# Minibinder variants against a DUF4258 domain-containing protein

Target, a DUF4258 domain-containing protein: MSGVIAAVTVRAAQRAKDLGAEKDLEALRQELEQAPRLGVRLGPPRHDGTEVRKTRIEPRDGVPGLAVAYAHTPSPPPPTVAIVAVTPD

Starting binder: SEKLRKLRDEMHELFVELAASDDPKVKERIEKEAGELVEKLKKEAPELVKKYEKDLELAKGMDLFEKVVYLYLVFISVYKRGKRKAEEEASQ

A model of the two together, with the target as the first chain:
């Protein structure tokens, strides 16, 4: 257990469901618990240290490739990840 | 494609400004400008934007920070699709 708490917003979860990517998004959530800096940073961190990062879910049969944005807040403990946006890439 | 890149970059600047400021007047300006950029994107690339209409609707209900992050992701994605399409057409 990495100590990072990763979650998905209701809206991002619904969008992934609409795109047929619920399972893929859950797999990404688990991966981000192990590697919260996996994605590329989209700009400077906020004053509280929160980083917005982008990663990708690769296309597979019947499911388009997806761009994913998440917020990683490393402090204070426990570090958190919130997946906030999922869109076709 | 240059117009799409410019729109992406303008949305990026709004994201950067929002990350740096808690000033309510700056936030109000950013929200207005983000909306204006969405309208420009729709005008510039209406066919590409059709894939993101659901995302643009979802963003309307978000708080400003979440909204700007989501919109920036959409602008990145539209730019990439436009660039890919232009490269494919050039190679035919």
């Amino acid at each position: 257990m990495s100590g990072v708490i990763a979650a998905v917003t209701v809206r991002a979860a619904q969008r992934a469901k609409d795109l047929g990517a619920e399972k893929d998004l859950e797999a990404l959530r688990q991966e981000l618990e192990q590697a919260p800096r996996l994605g590329v940073r989209l700009g400077p961190p906020r004053h509280d240290g929160t980083e917005v990062r982008k990663t990708r879910i690769e296309p597979r049969d019947g499911v388009p490739g997806l761009a994913v944005a998440y917020a990683h807040t490393p402090s204070p403990p426990p570090p958190t990840v919130a997946i906030v946006a999922v869109t076709p890439d | 494609s240059e117009k799409l890149r410019k729109l992406r970059d303008e949305m990026h600047e709004l994201f950067v400004e929002l990350a740096a400021s808690d000033d309510p007047k700056v936030k109000e300006r950013i929200e207005k400008e983000a909306g204006e950029l969405v309208e420009k994107l729709k005008k510039e690339a209406p066919e590409l934007v059709k894939k993101y209409e659901k995302d643009l609707e979802l963003a309307k209900g978000m708080d400003l920070f979440e909204k700007v992050v989501y919109l920036y992701l959409v602008f990145i994605s539209v730019y990439k699709r436009g660039k890919r399409k232009a490269e494919e057409e050039a190679s035919q």

All structures and binding effects described here are computed, not measured.

## Helix 1 and the target's L42–R46 loop

Q: Do the binder swaps H12->V and I76->Q tend to improve or spoil predicted binding?

A: They tend to spoil it, so the starting binder remains the baseline, the best design so far. H12 in helix 1 and I76 in helix 4 both graze target L42, and I76 also grazes target K54. The variant cannot be placed reliably on the target, so contacts do not explain the loss, and neither swap can be singled out.

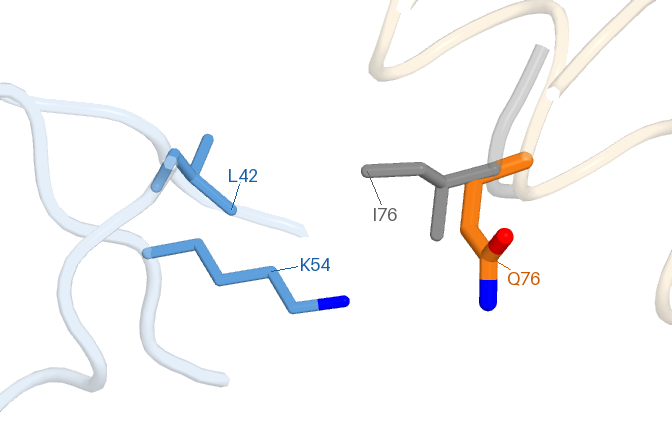
I76->Q, with the old side chain in gray, the new one in orange, and target L42 and K54 in blue. Each close-up shows one of several predicted models, with close polar atoms joined by dashes; a bond that most other predictions lack is treated as absent in the text.

Q: Would K51->F disrupt binding?

A: No, predicted binding looks undisturbed, and the baseline stays. Lysine and phenylalanine at this helix 3 position both only brush target R15 and P88, perhaps too lightly for the chemistry to matter.

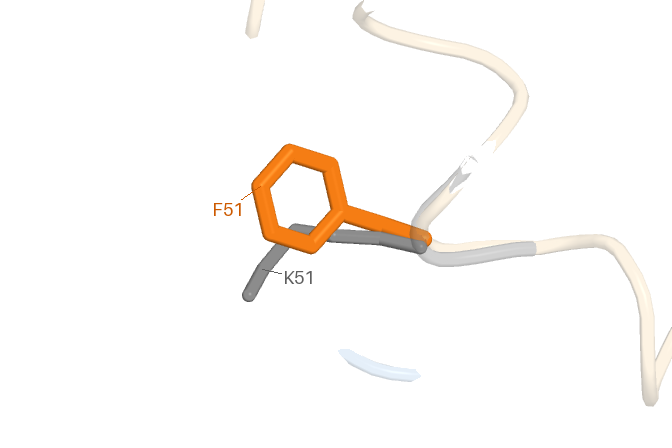
K51->F, with no target residue near enough to be drawn.

Q: Would a design with A19->E and D63->P be a stronger or a weaker candidate?

A: Stronger, by prediction, and both swaps enter the baseline. In helix 1, A19 scarcely reaches target P44, R46 and H47, whereas the longer, negative glutamate rests against positive R46. Loop position 63 has no lasting target contact either way, though proline might stiffen the turn. Either swap could be responsible.

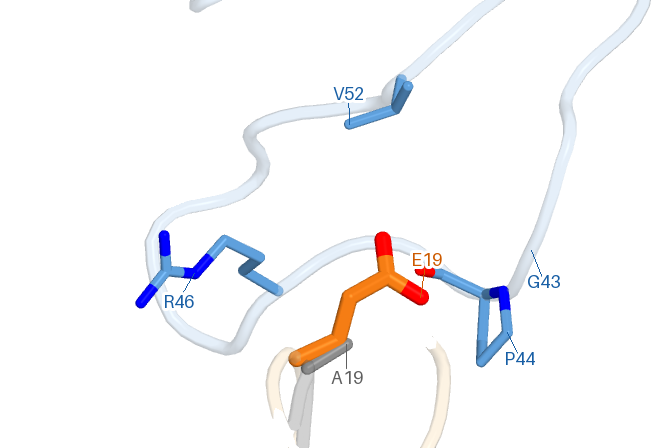
A19->E beside target G43, P44, R46 and V52.

Q: Is a design with E19->W and D55->Y going to bind worse?

A: Yes, far worse in the prediction, and neither swap is kept. W19 spreads over target R46, T50, E51 and V52, with hydrogen bonds to R46 and the P44 backbone. In helix 3, Y55 lies against target R15 and P88 but gives up the aspartate's salt bridge to R15 and hydrogen bond to target T87. Other contacts shift too: binder E66 gains a salt bridge to target R11, while binder K54 leaves target R15. Losing D55 may outweigh the added packing, but the tryptophan could also be at fault.

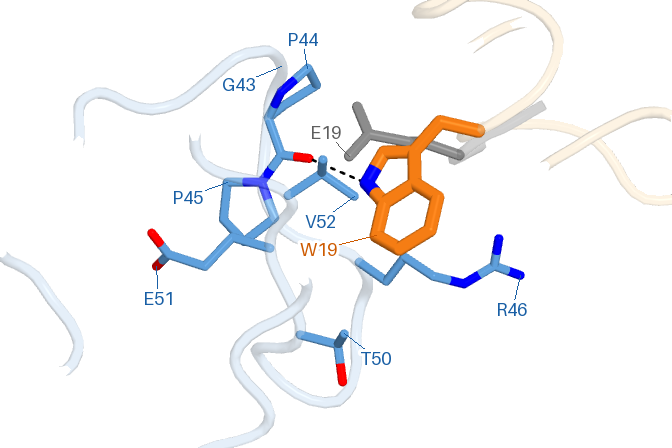
E19->W among target residues including P44, R46, T50, E51 and V52.

Q: Does F15->L tend to improve or spoil binding?

A: It is predicted to spoil it severely, so F15 stays. This helix 1 ring sits against target L42 and V52, while leucine only skims L42. Both side chains are hydrophobic, which suggests that the patch needs the ring's size and shape.

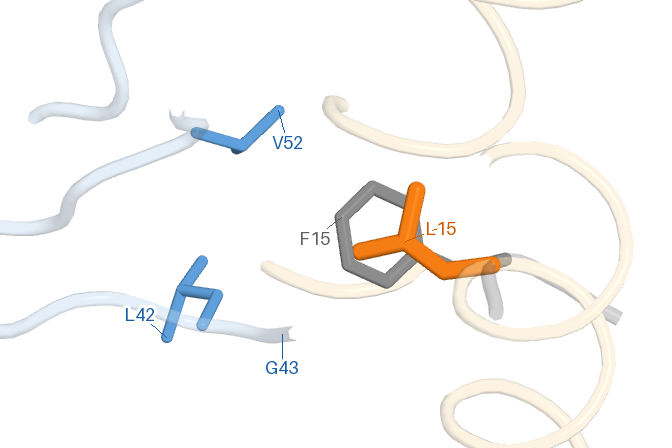
F15->L beside target L42, G43 and V52.

## Helix 4 and the turn facing target R11

Q: Would E10->K with G61->D disrupt binding?

A: No, the pair enhances predicted binding and joins the baseline. Position 10 in helix 1 has no stable target contact before or after. D61, at the end of helix 3, keeps the backbone hydrogen bond that glycine makes to target R11. The contacts leave the gain unexplained, although an acid near that arginine may help.

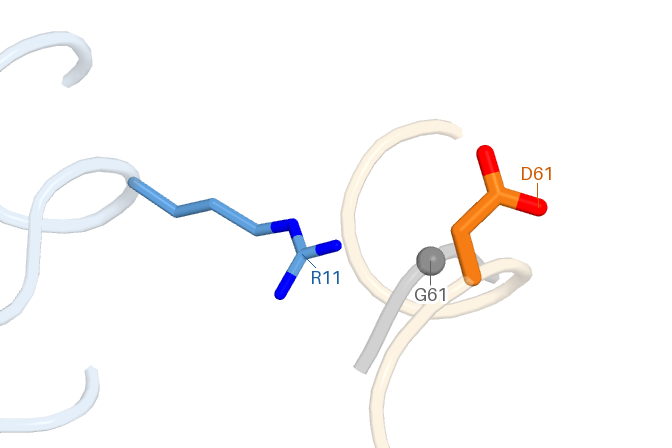
G61->D beside target R11.

Q: Would K51->Q with F65->G make a stronger or a weaker candidate?

A: Weaker, the prediction suggests, and the baseline holds. Q51 loosens the contact that K51 has with target P88 in this baseline. G65 removes a helix 4 ring that lies against target R46 and V52. A new salt bridge from binder E19 to target R46 does not compensate. Since position 51 tolerates phenylalanine, the missing ring is the likelier cause, though it is not tested alone.

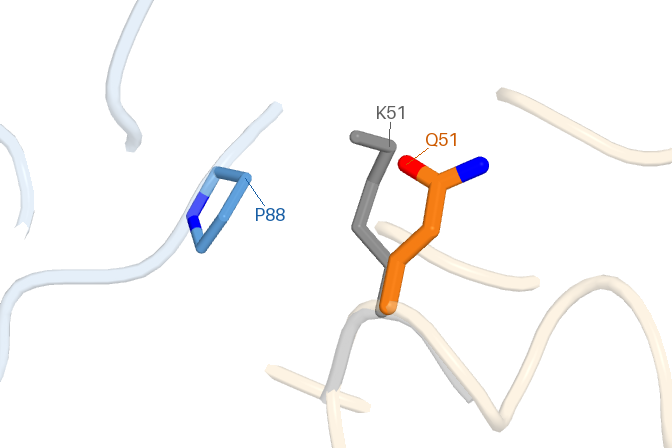
K51->Q beside target P88.

Q: Is a design with M62->L and Y72->W going to bind worse?

A: Yes, it is expected to bind far worse, and it is set aside. Loop residue 62 still meets target R11, and helix 4 residue 72 still meets target L42. However, binder V16 leaves target P44, and the backbone hydrogen bond to R11 passes from binder D61 to L58. The binder may be sitting differently, but this design alone cannot show which swap is responsible.

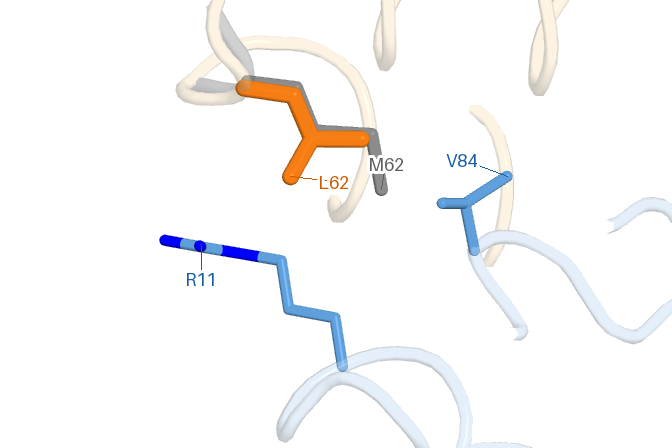
M62->L beside target R11 and V84.

Q: Does R81->K tend to improve or spoil binding?

A: It tends to spoil modelled binding, so R81 stays. This helix 4 arginine donates a hydrogen bond to the backbone of target D89, whereas lysine merely rests against that residue. The charge is unchanged, so arginine's reach and hydrogen-bonding geometry probably matter.

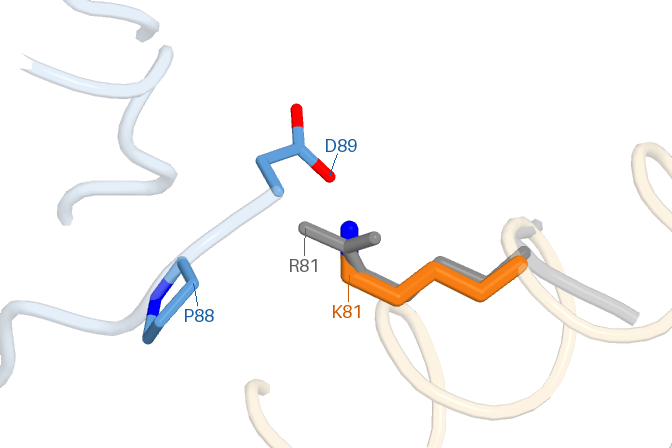
R81->K beside target P88 and D89.

Q: Would M62->L on its own disrupt binding?

A: No, computed binding looks about the same, and the baseline keeps M62. Leucine preserves the packing against target R11, although hydrogen bonds from binder D61 and Y70 to target R11 and V86, respectively, drop out. This points to Y72->W, alone or in combination, as the source of the earlier pair's large loss. Tryptophan may be too bulky beside target L42.

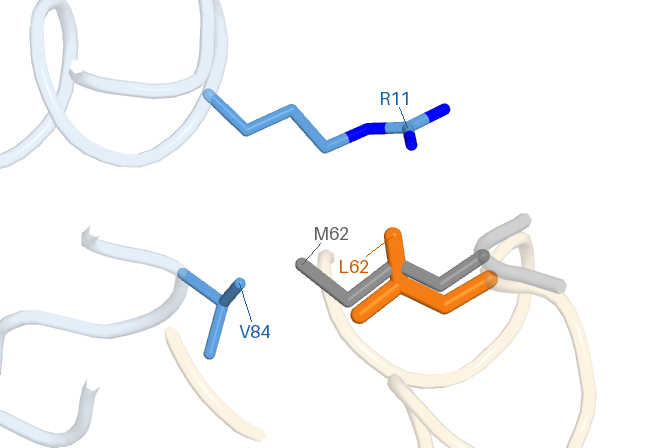
M62->L as a single swap, beside target R11 and V84.

## Helix 3 and the target's R15 and R46

Q: Would Y52->K with D55->Q make a stronger or a weaker candidate?

A: Far weaker, by prediction, and neither is kept. Binder Y52 covers target T87 and P88 and hydrogen-bonds to the P88 backbone. Binder D55 pairs with target R15 and hydrogen-bonds to T87. No dependable bound arrangement emerges for the variant, plausibly because helix 3 loses an aromatic ring and a negative charge at once.

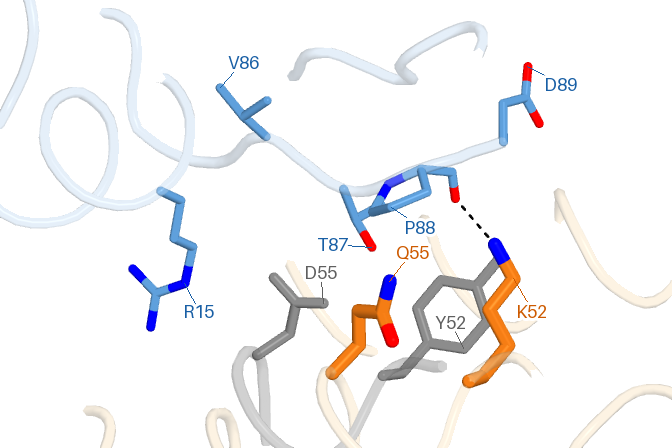
D55->Q and Y52->K beside target R15 and V86 through D89.

Q: Is the L58->D design going to bind worse?

A: Yes, predicted binding is worse, so L58 stays. This helix 3 leucine leans on target R15, while aspartate only grazes target R11. Despite the nearby arginines, the short acid forms no salt bridge, so it probably sacrifices nonpolar surface for little return.

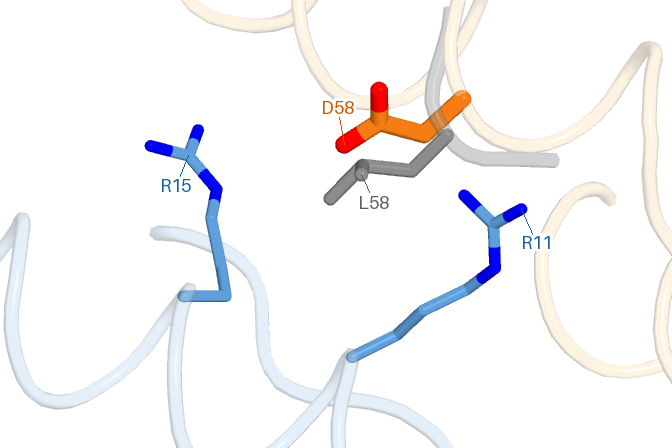
L58->D beside target R11 and R15.

Q: Do S1->L and E19->M tend to improve or spoil binding?

A: They seem to do neither in the prediction, and the baseline is unchanged. Position 1 makes no lasting target contact in either form. M19 keeps the packing against target R46 and adds target P45 and V52. R46 also gains a salt bridge with binder D22 but loses contact with binder F65. These trades may cancel, and a charge at position 19 appears dispensable.

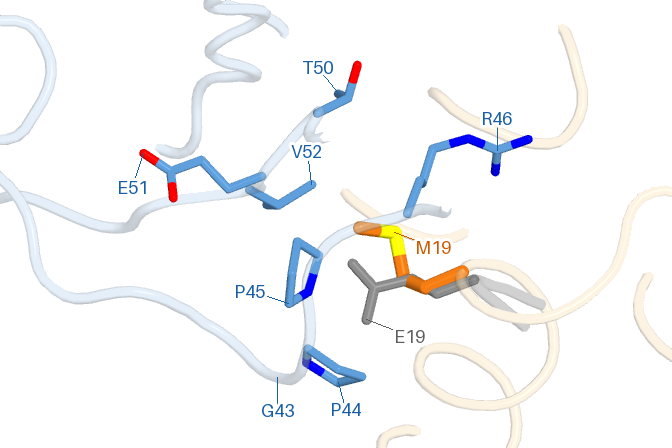
E19->M among target residues including P45, R46 and V52.

Q: Would D55->K with E66->G disrupt binding?

A: Yes, predicted binding is badly disrupted, and both are discarded. K55 puts a positive charge where aspartate pairs with target R15. G66 removes light contacts with target T9, R11 and V84 and may loosen helix 4. The variant has no trustworthy placement, so its contacts are unknown. All three designs that replace D55 fare far worse, which implicates that position, though each carries a second swap.

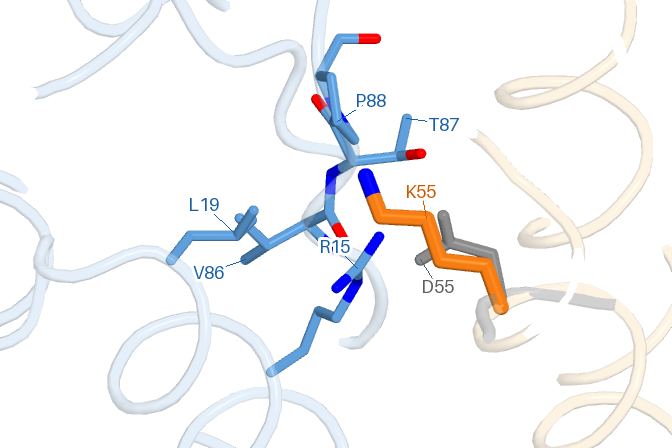
D55->K, with the variant laid onto the baseline's pose, beside target R15, L19, V86, T87 and P88.

## The target's V84–T87 strand and nearby R11

Q: Would the Y70->T design be a stronger or a weaker candidate?

A: Far stronger, by prediction, and it becomes the baseline. In helix 4, Y70 lies against target A85 and hydrogen-bonds to the target V86 backbone, while threonine only brushes target A85 and T87. Elsewhere, binder E19 and E66 gain salt bridges to target R46 and R11, respectively, and binder F65 reaches target V84. Binder D55 loses its hydrogen bond to T87, and binder L58 and M62 ease away from target R15 and R11. The smaller side chain may let the whole binder settle into a better fit.

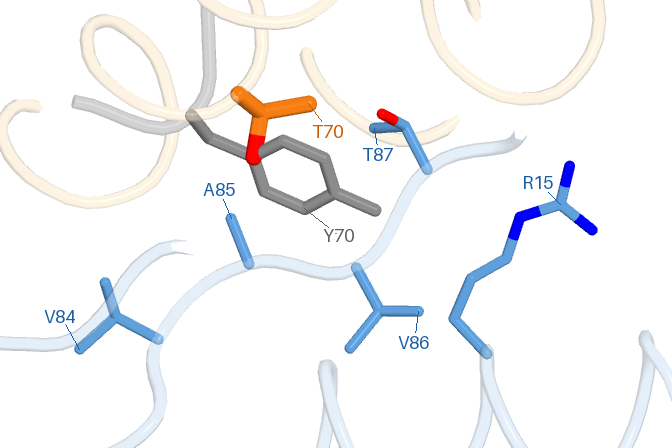
Y70->T beside target R15 and V84 through T87.

Q: Is the M62->K design going to bind worse?

A: Yes, it is expected to bind worse, so M62 stays. Methionine now only skims target R11, whereas lysine presses against it. Bringing two positive charges together is a plausible cost, consistent with neutral leucine being tolerated here.

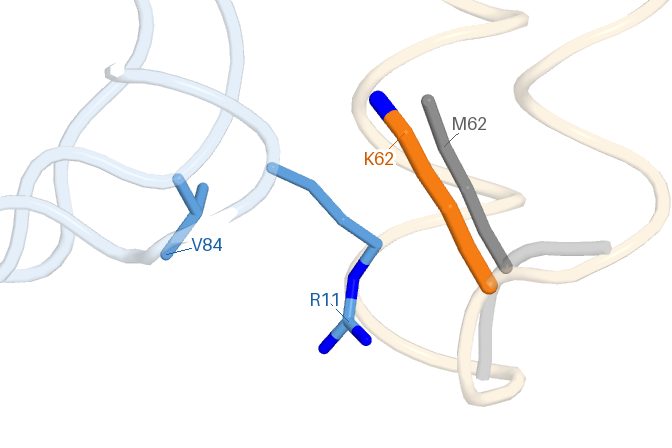
M62->K beside target R11 and V84.

## The whole interface

The best design overall carries E10->K, A19->E, G61->D, D63->P and Y70->T. It ranks far above the start in predicted binding, and its interface is modelled with confidence.

Its sequence: SEKLRKLRDKMHELFVELEASDDPKVKERIEKEAGELVEKLKKEAPELVKKYEKDLELAKDMPLFEKVVTLYLVFISVYKRGKRKAEEEASQ

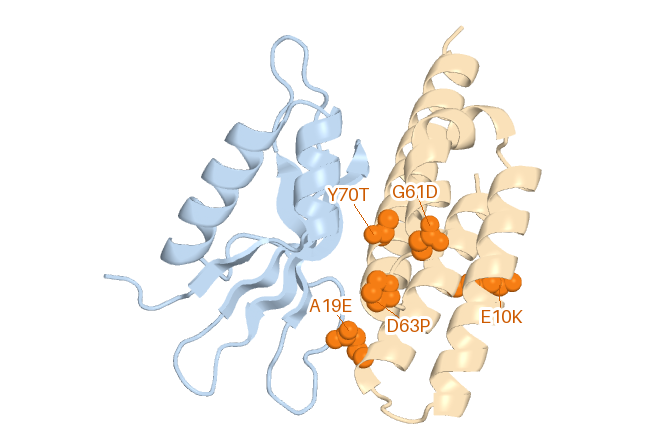
The final complex, with the target in pale blue, the binder in pale orange and side chains that differ from the start as orange spheres.

The predictions favor a hydrophobic center, with binder F15 against target L42 and V52, binder F65 against target V52 and V84, and binder Y72 against L42. Binder L73, never varied, spans target A67, A69 and A85. At binder position 70, small threonine is much preferred to tyrosine.

Around that center, they favor acids that reach the target's arginines: binder D55 to R15 appears most important, joined by E66 to R11 and E19 to R46, although methionine also seems acceptable at 19. Binder Y52 covers target P88, binder R81 bonds to the target D89 backbone, and binder positions 58 and 62 suit uncharged, nonpolar side chains.

In the binder, the predictions disfavor leucine at 15, aspartate at 58 and lysine at 62 or 81. On the less direct evidence of paired swaps, they also disfavor replacing D55, removing the ring at 65 and enlarging 72 to tryptophan.